Designing a minibinder against a Streptomyces acyl carrier protein

The starting design is a 77-residue minibinder whose two helices and connecting loop lie against a mostly helical face of its target, an acyl carrier protein from Streptomyces.

Target sequence: MFRRNKIESKNESNGESASEAGPVTEEAIRGWMVDYLQNKLSVDPSQVDTTRSFEDYGLDSRAGIQMCGKLEKFVELRLSPALLYEHSSIDAVATHLGQRLSEESSH

Starting design: SNAEKKARRRLYRRMKRDEKDVKQFIKDLEKALATGNYAAVLDDADELGDPEAHVKYLIRMAKEMLAYMKKLIKLVQ

Modelled complex:
Amino acid sequence: MFRRNKIESKNESNGESASEAGPVTEEAIRGWMVDYLQNKLSVDPSQVDTTRSFEDYGLDSRAGIQMCGKLEKFVELRLSPALLYEHSSIDAVATHLGQRLSEESSH
Amino acid sequence: SNAEKKARRRLYRRMKRDEKDVKQFIKDLEKALATGNYAAVLDDADELGDPEAHVKYLIRMAKEMLAYMKKLIKLVQ
């Protein structure tokens, strides 16, 4: 059984309720990607702009594929590896996947 | 127009560079799988429960990306 233990983390984001045991939200995806860029690519937290393109962050194809691979596990959806070409910023990806998860849950 | 041709050539060069990078990444992933040296391609290999499965998964994603890029390169060319 998958519980999304990261969502209920009591470290610093404890204000975000993990009581939503339902699907991952747009905001959760945005937060995940911000955290990923901060930790994986050493992006300064004060410089994280969710509207900025991944290319401008210096995300190469290798790093993009690695991020998509982990993001797929987080959202529990099969993702196209072209995702970052079609949606070039954190906001664009989060909006697209959040909408897609909303549509998937209504099936 | 000349501006459109210049933008198209720049896009083509970027896509060819990305294609080369993805091809190399696939080679690195396949080598890691064959040798069991997952740390060569995963900086969090020791934190993963199954780094081998993750490498196999990345190979699949990278090959799908490569196929997508080949289609795009044809369209731009």

The binder's first helix runs past target E55, R62 and I65, and its loop pairs acidic side chains with target lysines. The second helix stretches from target G69 and K73 to P81 and Y85. All structures and binding effects here are computed estimates that only experiments could confirm. Each trial makes a change to the parent sequence, meaning the best design so far.

In the first trial, D21→L likely makes the binder neither tighter nor looser than the parent sequence, according to the prediction. This first-helix aspartate only grazes target R62, whereas leucine rests against target D60 and R62, and binder D18 gains a hydrogen bond to target S61. The added contacts bring no clear benefit, so D21 stays.

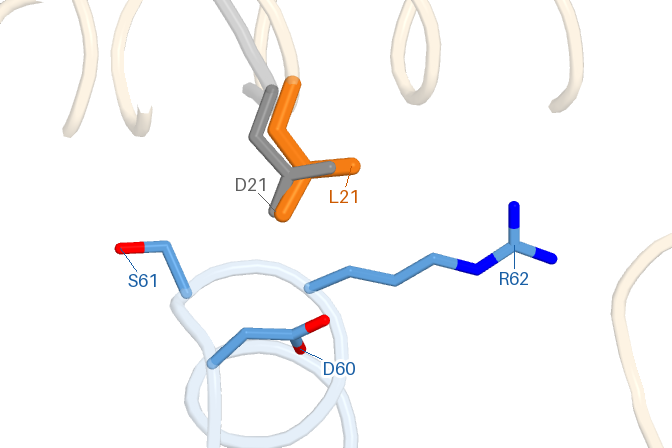
D21→L is shown with the old side chain in gray, the new one in orange, and target D60, S61 and R62 in blue. Dashes in these pictures mark polar contacts in a single prediction; the text counts only contacts that most of the models share.

It would seem that F25→E leaves predicted affinity for the target lower. The phenylalanine, on the first helix, lies across target R62, I65 and Q66. Glutamate forms a salt bridge with R62 and a hydrogen bond to Q66 but gives up I65, suggesting that polar pairing cannot replace the ring's nonpolar coverage.

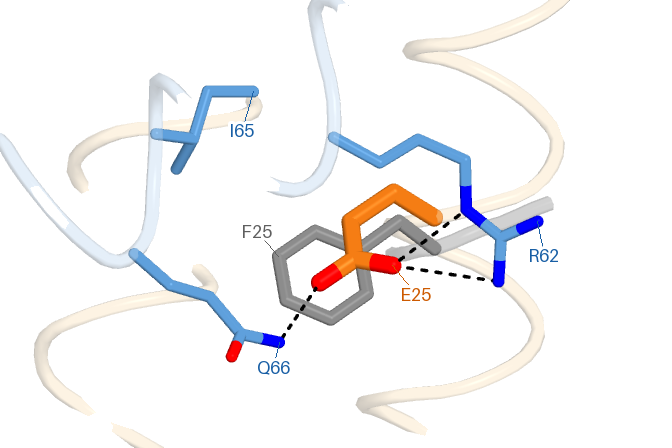
F25→E is shown with target R62, I65 and Q66.

Should the binder carry M15→A, its affinity is predicted to rise. Methionine has no lasting target contact, and alanine only brushes target Y85. The gains come elsewhere on the first helix: binder R14 settles against Y85, while R10 and R17 form salt bridges with target E55. Removing bulk may let the helix seat better. A15 joins the parent sequence.

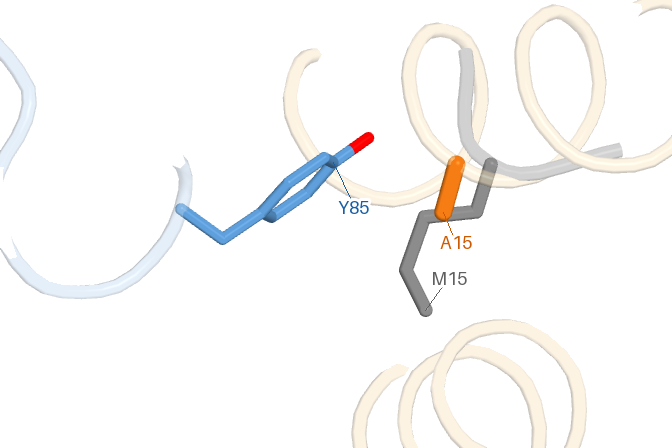
M15→A is shown with target Y85.

V22→T likely leaves modelled binding neither tighter nor looser. Valine, on the first helix, touches target I65, while the similarly shaped threonine instead hydrogen bonds to target S61. Binder D18 loses its own bond to S61, and R10 loses its salt bridge with target E55. Gains and losses may roughly cancel, and V22 stays.

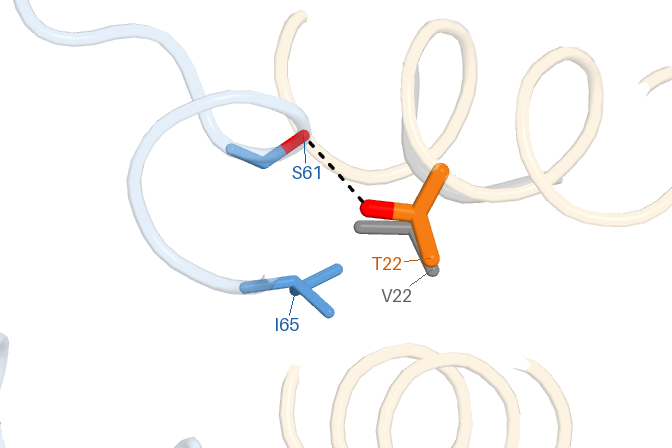
V22→T is shown with target S61 and I65.

It would seem that R14→Y lowers computed affinity. Both side chains lie against target E55 and Y85, but tyrosine replaces the salt bridge to E55 with a hydrogen bond. Binder L11 gains contact with Y85, while binder D18 and M69 stop packing against it and R17 loses its pairing with E55. The rigid ring may fit this spot less comfortably than flexible arginine.

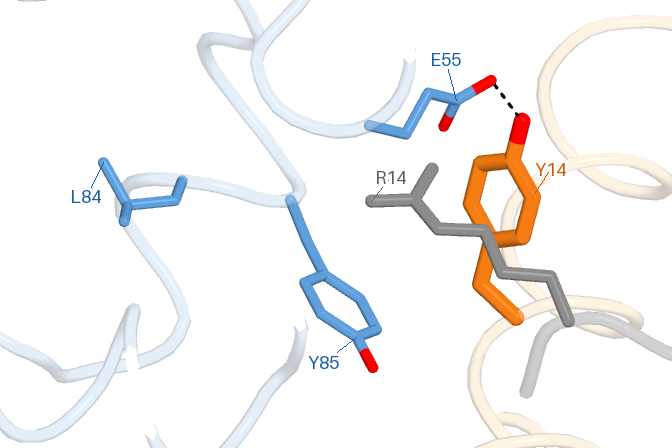
R14→Y is shown with target E55, L84 and Y85.

Should the binder carry F25→Q, its affinity is expected to fall. Glutamine still reaches target R62 and I65 and hydrogen bonds to the R62 backbone, but it loses Q66, and binder R10 and D18 also shed contacts. Since a neutral polar replacement fares poorly as well as a charged one, the broad hydrophobic ring is probably what this patch favors.

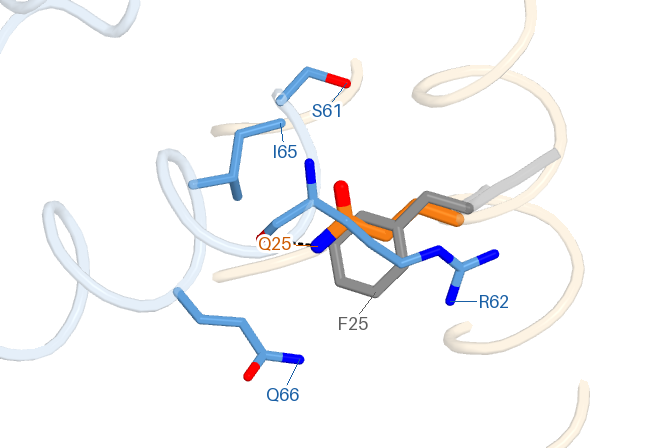
F25→Q is shown with target S61, R62, I65 and Q66.

A15→I is predicted to make the binder looser than the parent sequence. Like alanine, isoleucine scarcely reaches target Y85, but binder R14 now leaves that ring and R10 loses its salt bridge with target E55. Both contacts arrived with alanine. With methionine and isoleucine each ranking below it, small size appears to matter here.

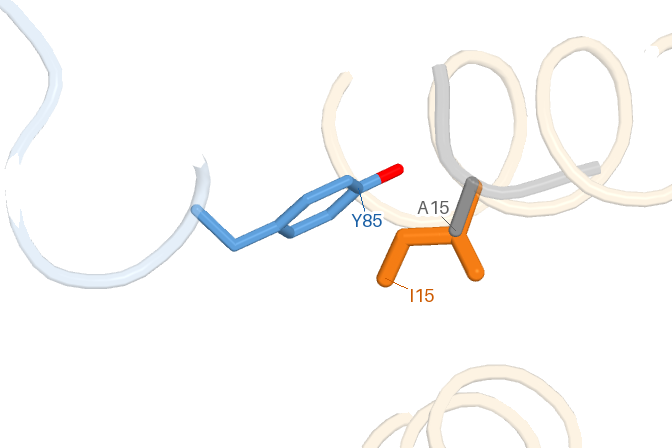
A15→I is shown with target Y85.

It would seem that D21→E leaves predicted affinity where it was. Aspartate sits at the fringe of target S61 and R62, and the longer glutamate reaches far enough to hydrogen bond with S61, including its backbone. Such bonds compete with water, which may explain why they add little. The parent sequence keeps D21.

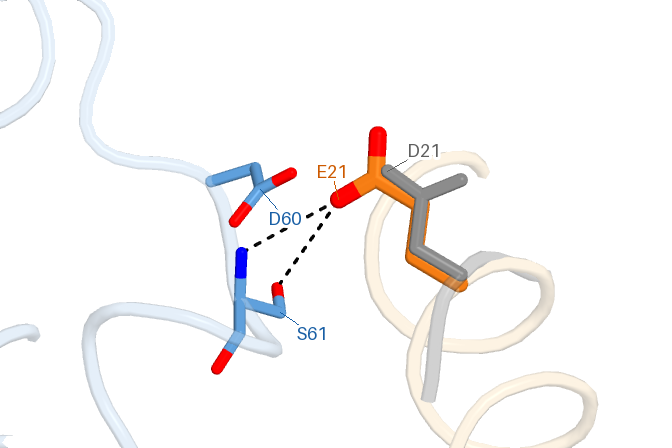
D21→E is shown with target D60 and S61.

Should the binder carry R10→G, its computed affinity holds steady. The first-helix arginine forms a salt bridge with target E55, and glycine offers no stable contact in its place. That bridge thus looks dispensable, perhaps because binder R14 and R17 already pair with the same glutamate. The change is not carried forward.

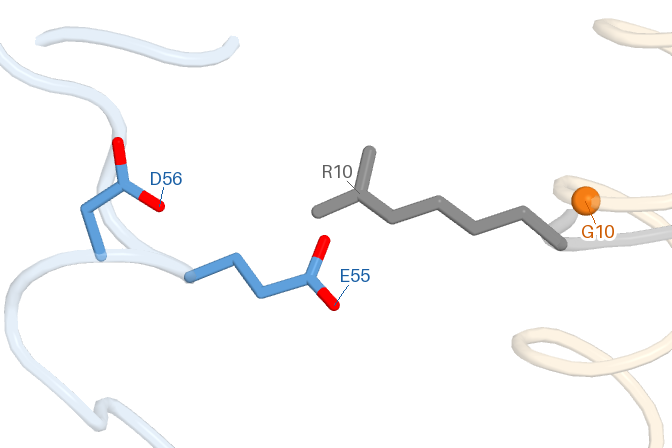
R10→G is shown with target E55 and D56.

On the second helix, E64→Q likely makes the modelled binder neither tighter nor looser. Glutamate and glutamine have nearly the same shape, and both rest against target P81. The negative charge seems to contribute little overall, and E64 is retained.

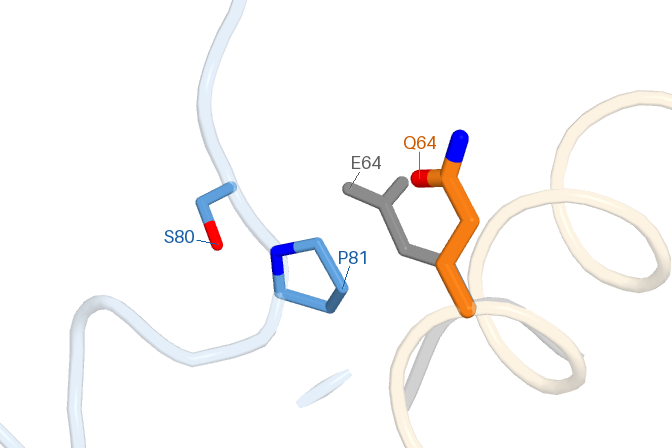
E64→Q is shown with target S80 and P81.

It would seem that L58→H leaves predicted affinity lower. Either side chain on the second helix meets target Q66, and only the apparently dispensable bridge from binder R10 to target E55 is lost. The contacts do not explain the drop, though a polar ring may be ill suited to a space filled by leucine.

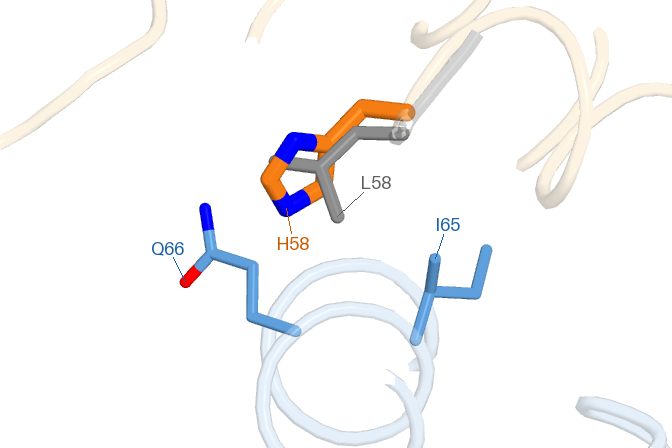
L58→H is shown with target I65 and Q66.

Should the binder carry R14→L, its affinity is expected to hold steady. Leucine loses the salt bridge but stays against target E55 and Y85, and a backbone hydrogen bond to Y85 appears. Binder R10 and L11 also gain contacts with Y85, and Y68 bonds to target E86. The losses at binder R17, D18 and M69 match those seen with tyrosine, so leucine's shape or the new bonds may account for the difference. R14 stays.

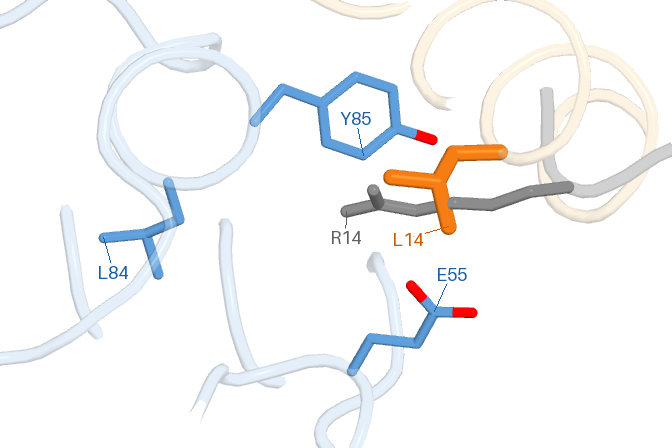
R14→L is shown with target E55, L84 and Y85.

Y57→L is predicted to make the binder tighter than the parent sequence. The second-helix tyrosine lies over target G69 and E72 and hydrogen bonds to E72. Leucine keeps only G69, but binder H54 now nestles against target G69, K70 and K73. A smaller side chain may let the helix sit closer where glycine leaves the target surface open. This apparently outweighs losing binder R17's bridge to target E55 and D18's packing against target Y85. L57 joins the parent sequence.

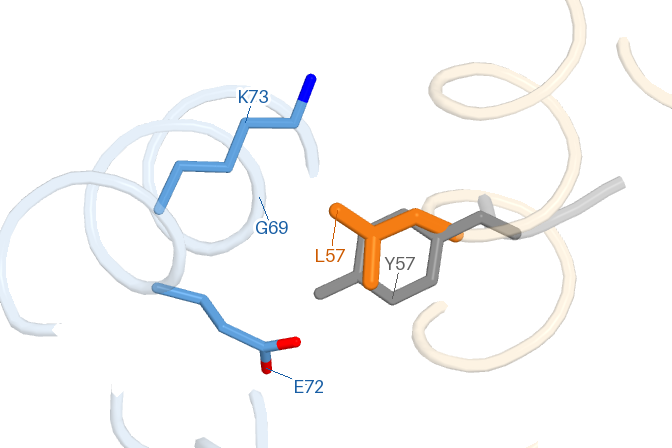
Y57→L is shown with target G69, E72 and K73.

It would seem that V22→N leaves computed affinity unchanged. Valine's contact with target I65 gives way to an asparagine that only skims S61 and I65. As with threonine, the loss is tolerated, possibly because binder F25 and M65 also cover I65. V22 remains.

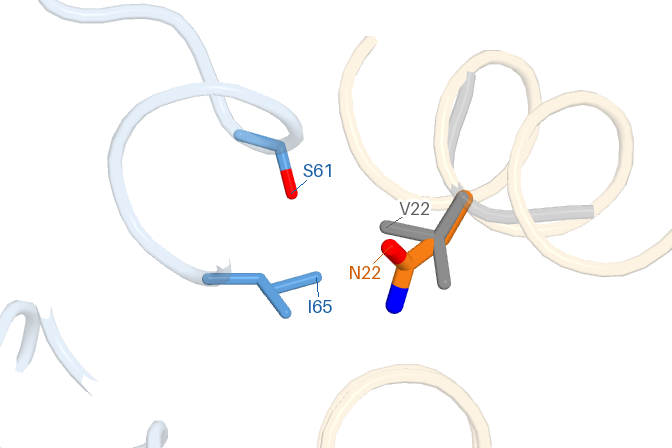
V22→N is shown with target S61 and I65.

Should the binder carry D21→I, its predicted affinity stays level. Aspartate is barely within reach of target S61, whereas isoleucine leans on target R62. Binder L11 gains target Y85 and R17 regains target E55, but L58 loses target Q66. As with leucine and glutamate here, new contacts give no clear advantage, so D21 is kept.

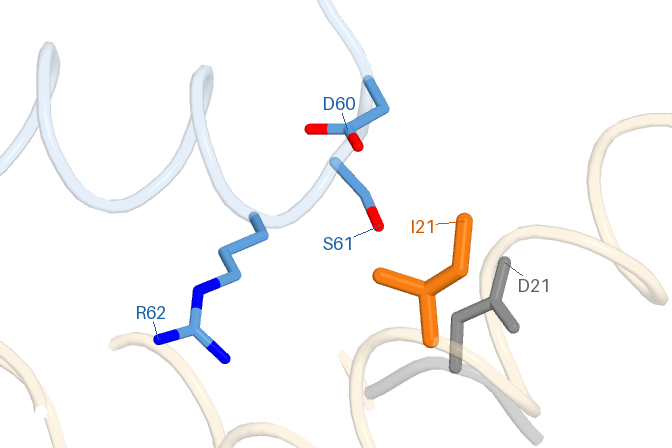
D21→I is shown with target D60, S61 and R62.

I73→R likely makes the binder looser, as modelled. Neither residue, near the end of the second helix, holds a contact with the target, and binder R17 even regains its bridge to target E55. The interface offers no explanation, but isoleucine may support the binder's own fold in a way that charged arginine cannot.

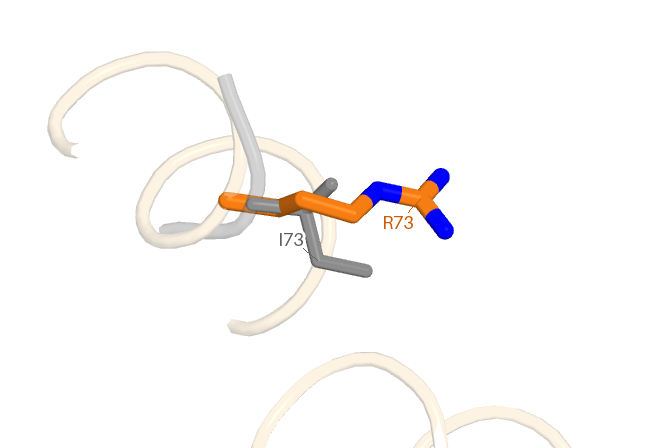
I73→R is shown with no target residue near enough to draw.

It would seem that M65→H leaves predicted affinity where it was. From the second helix, histidine fits against target I65, P81 and Y85 just as methionine does. Filling this space may matter more than the exact chemistry. The binder keeps M65.

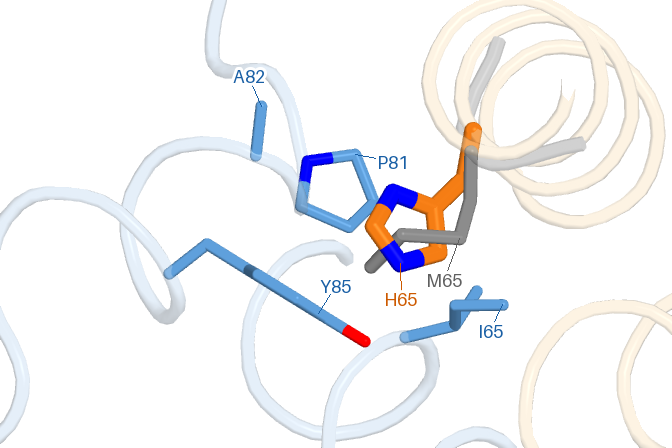
M65→H is shown with target I65, P81, A82 and Y85.

Should the binder carry Y68→N, its affinity is predicted to fall. The second-helix tyrosine covers target A82 and Y85, while the short, polar asparagine hardly reaches A82. Binder R14 also stops packing against target E55 and Y85, and M61 leaves target P81. The large ring plausibly steadies this whole end of the interface, and Y68 stays.

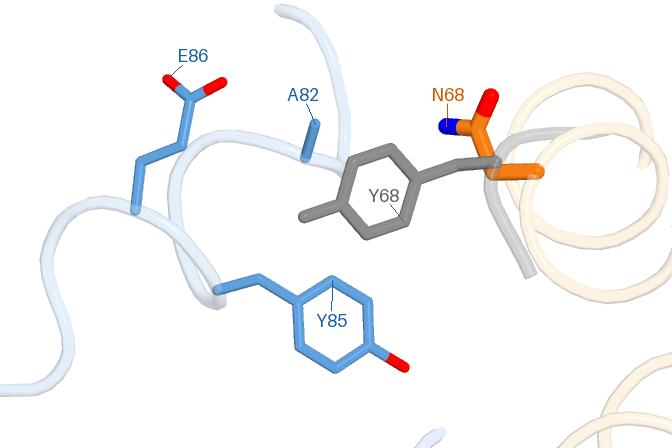
Y68→N is shown with target A82, Y85 and E86.

The best design overall carries M15→A/Y57→L. It is predicted to bind far better than the starting design, and its interface is modelled with confidence.

Final design: SNAEKKARRRLYRRAKRDEKDVKQFIKDLEKALATGNYAAVLDDADELGDPEAHVKLLIRMAKEMLAYMKKLIKLVQ

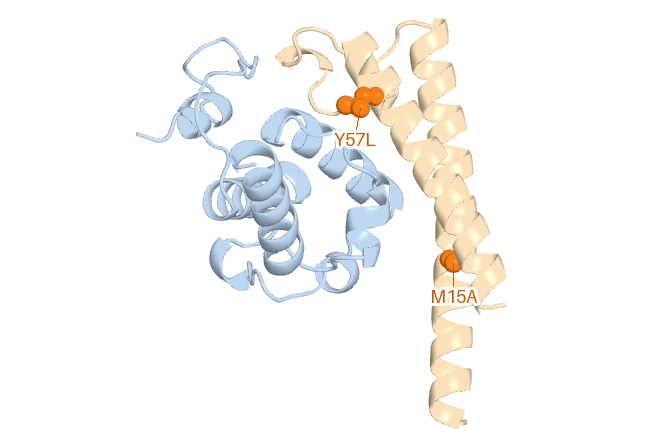
The final complex is shown with the target in pale blue, the binder in pale orange, and the side chains of M15→A/Y57→L as orange spheres.

Against this target, the predictions favor nonpolar coverage of the helical face around I65 and G69 and of the patch formed by P81, A82 and Y85. On the binder, that means aromatic rings at 25 and 68, leucines at 57 and 58, and a small side chain at 15. Binder H54 and M61 add to the packing, as does position 65, where methionine or histidine serves. Around this core, binder D28, D44 and R60 pair with target R62, K70 and E72 respectively, though no trial tests their worth.

Binder position 14 accepts arginine or leucine, and positions 10, 21, 22 and 64 tolerate the changes tried without clear gain. The predictions disfavor polar replacements at 25, 58 and 68, bulk at 15, tyrosine at 14 or 57, and arginine at 73. Overall, they favor keeping the hydrophobic anchors and trimming side chains that appear to hinder their neighbors' packing, more than adding hydrogen bonds or salt bridges.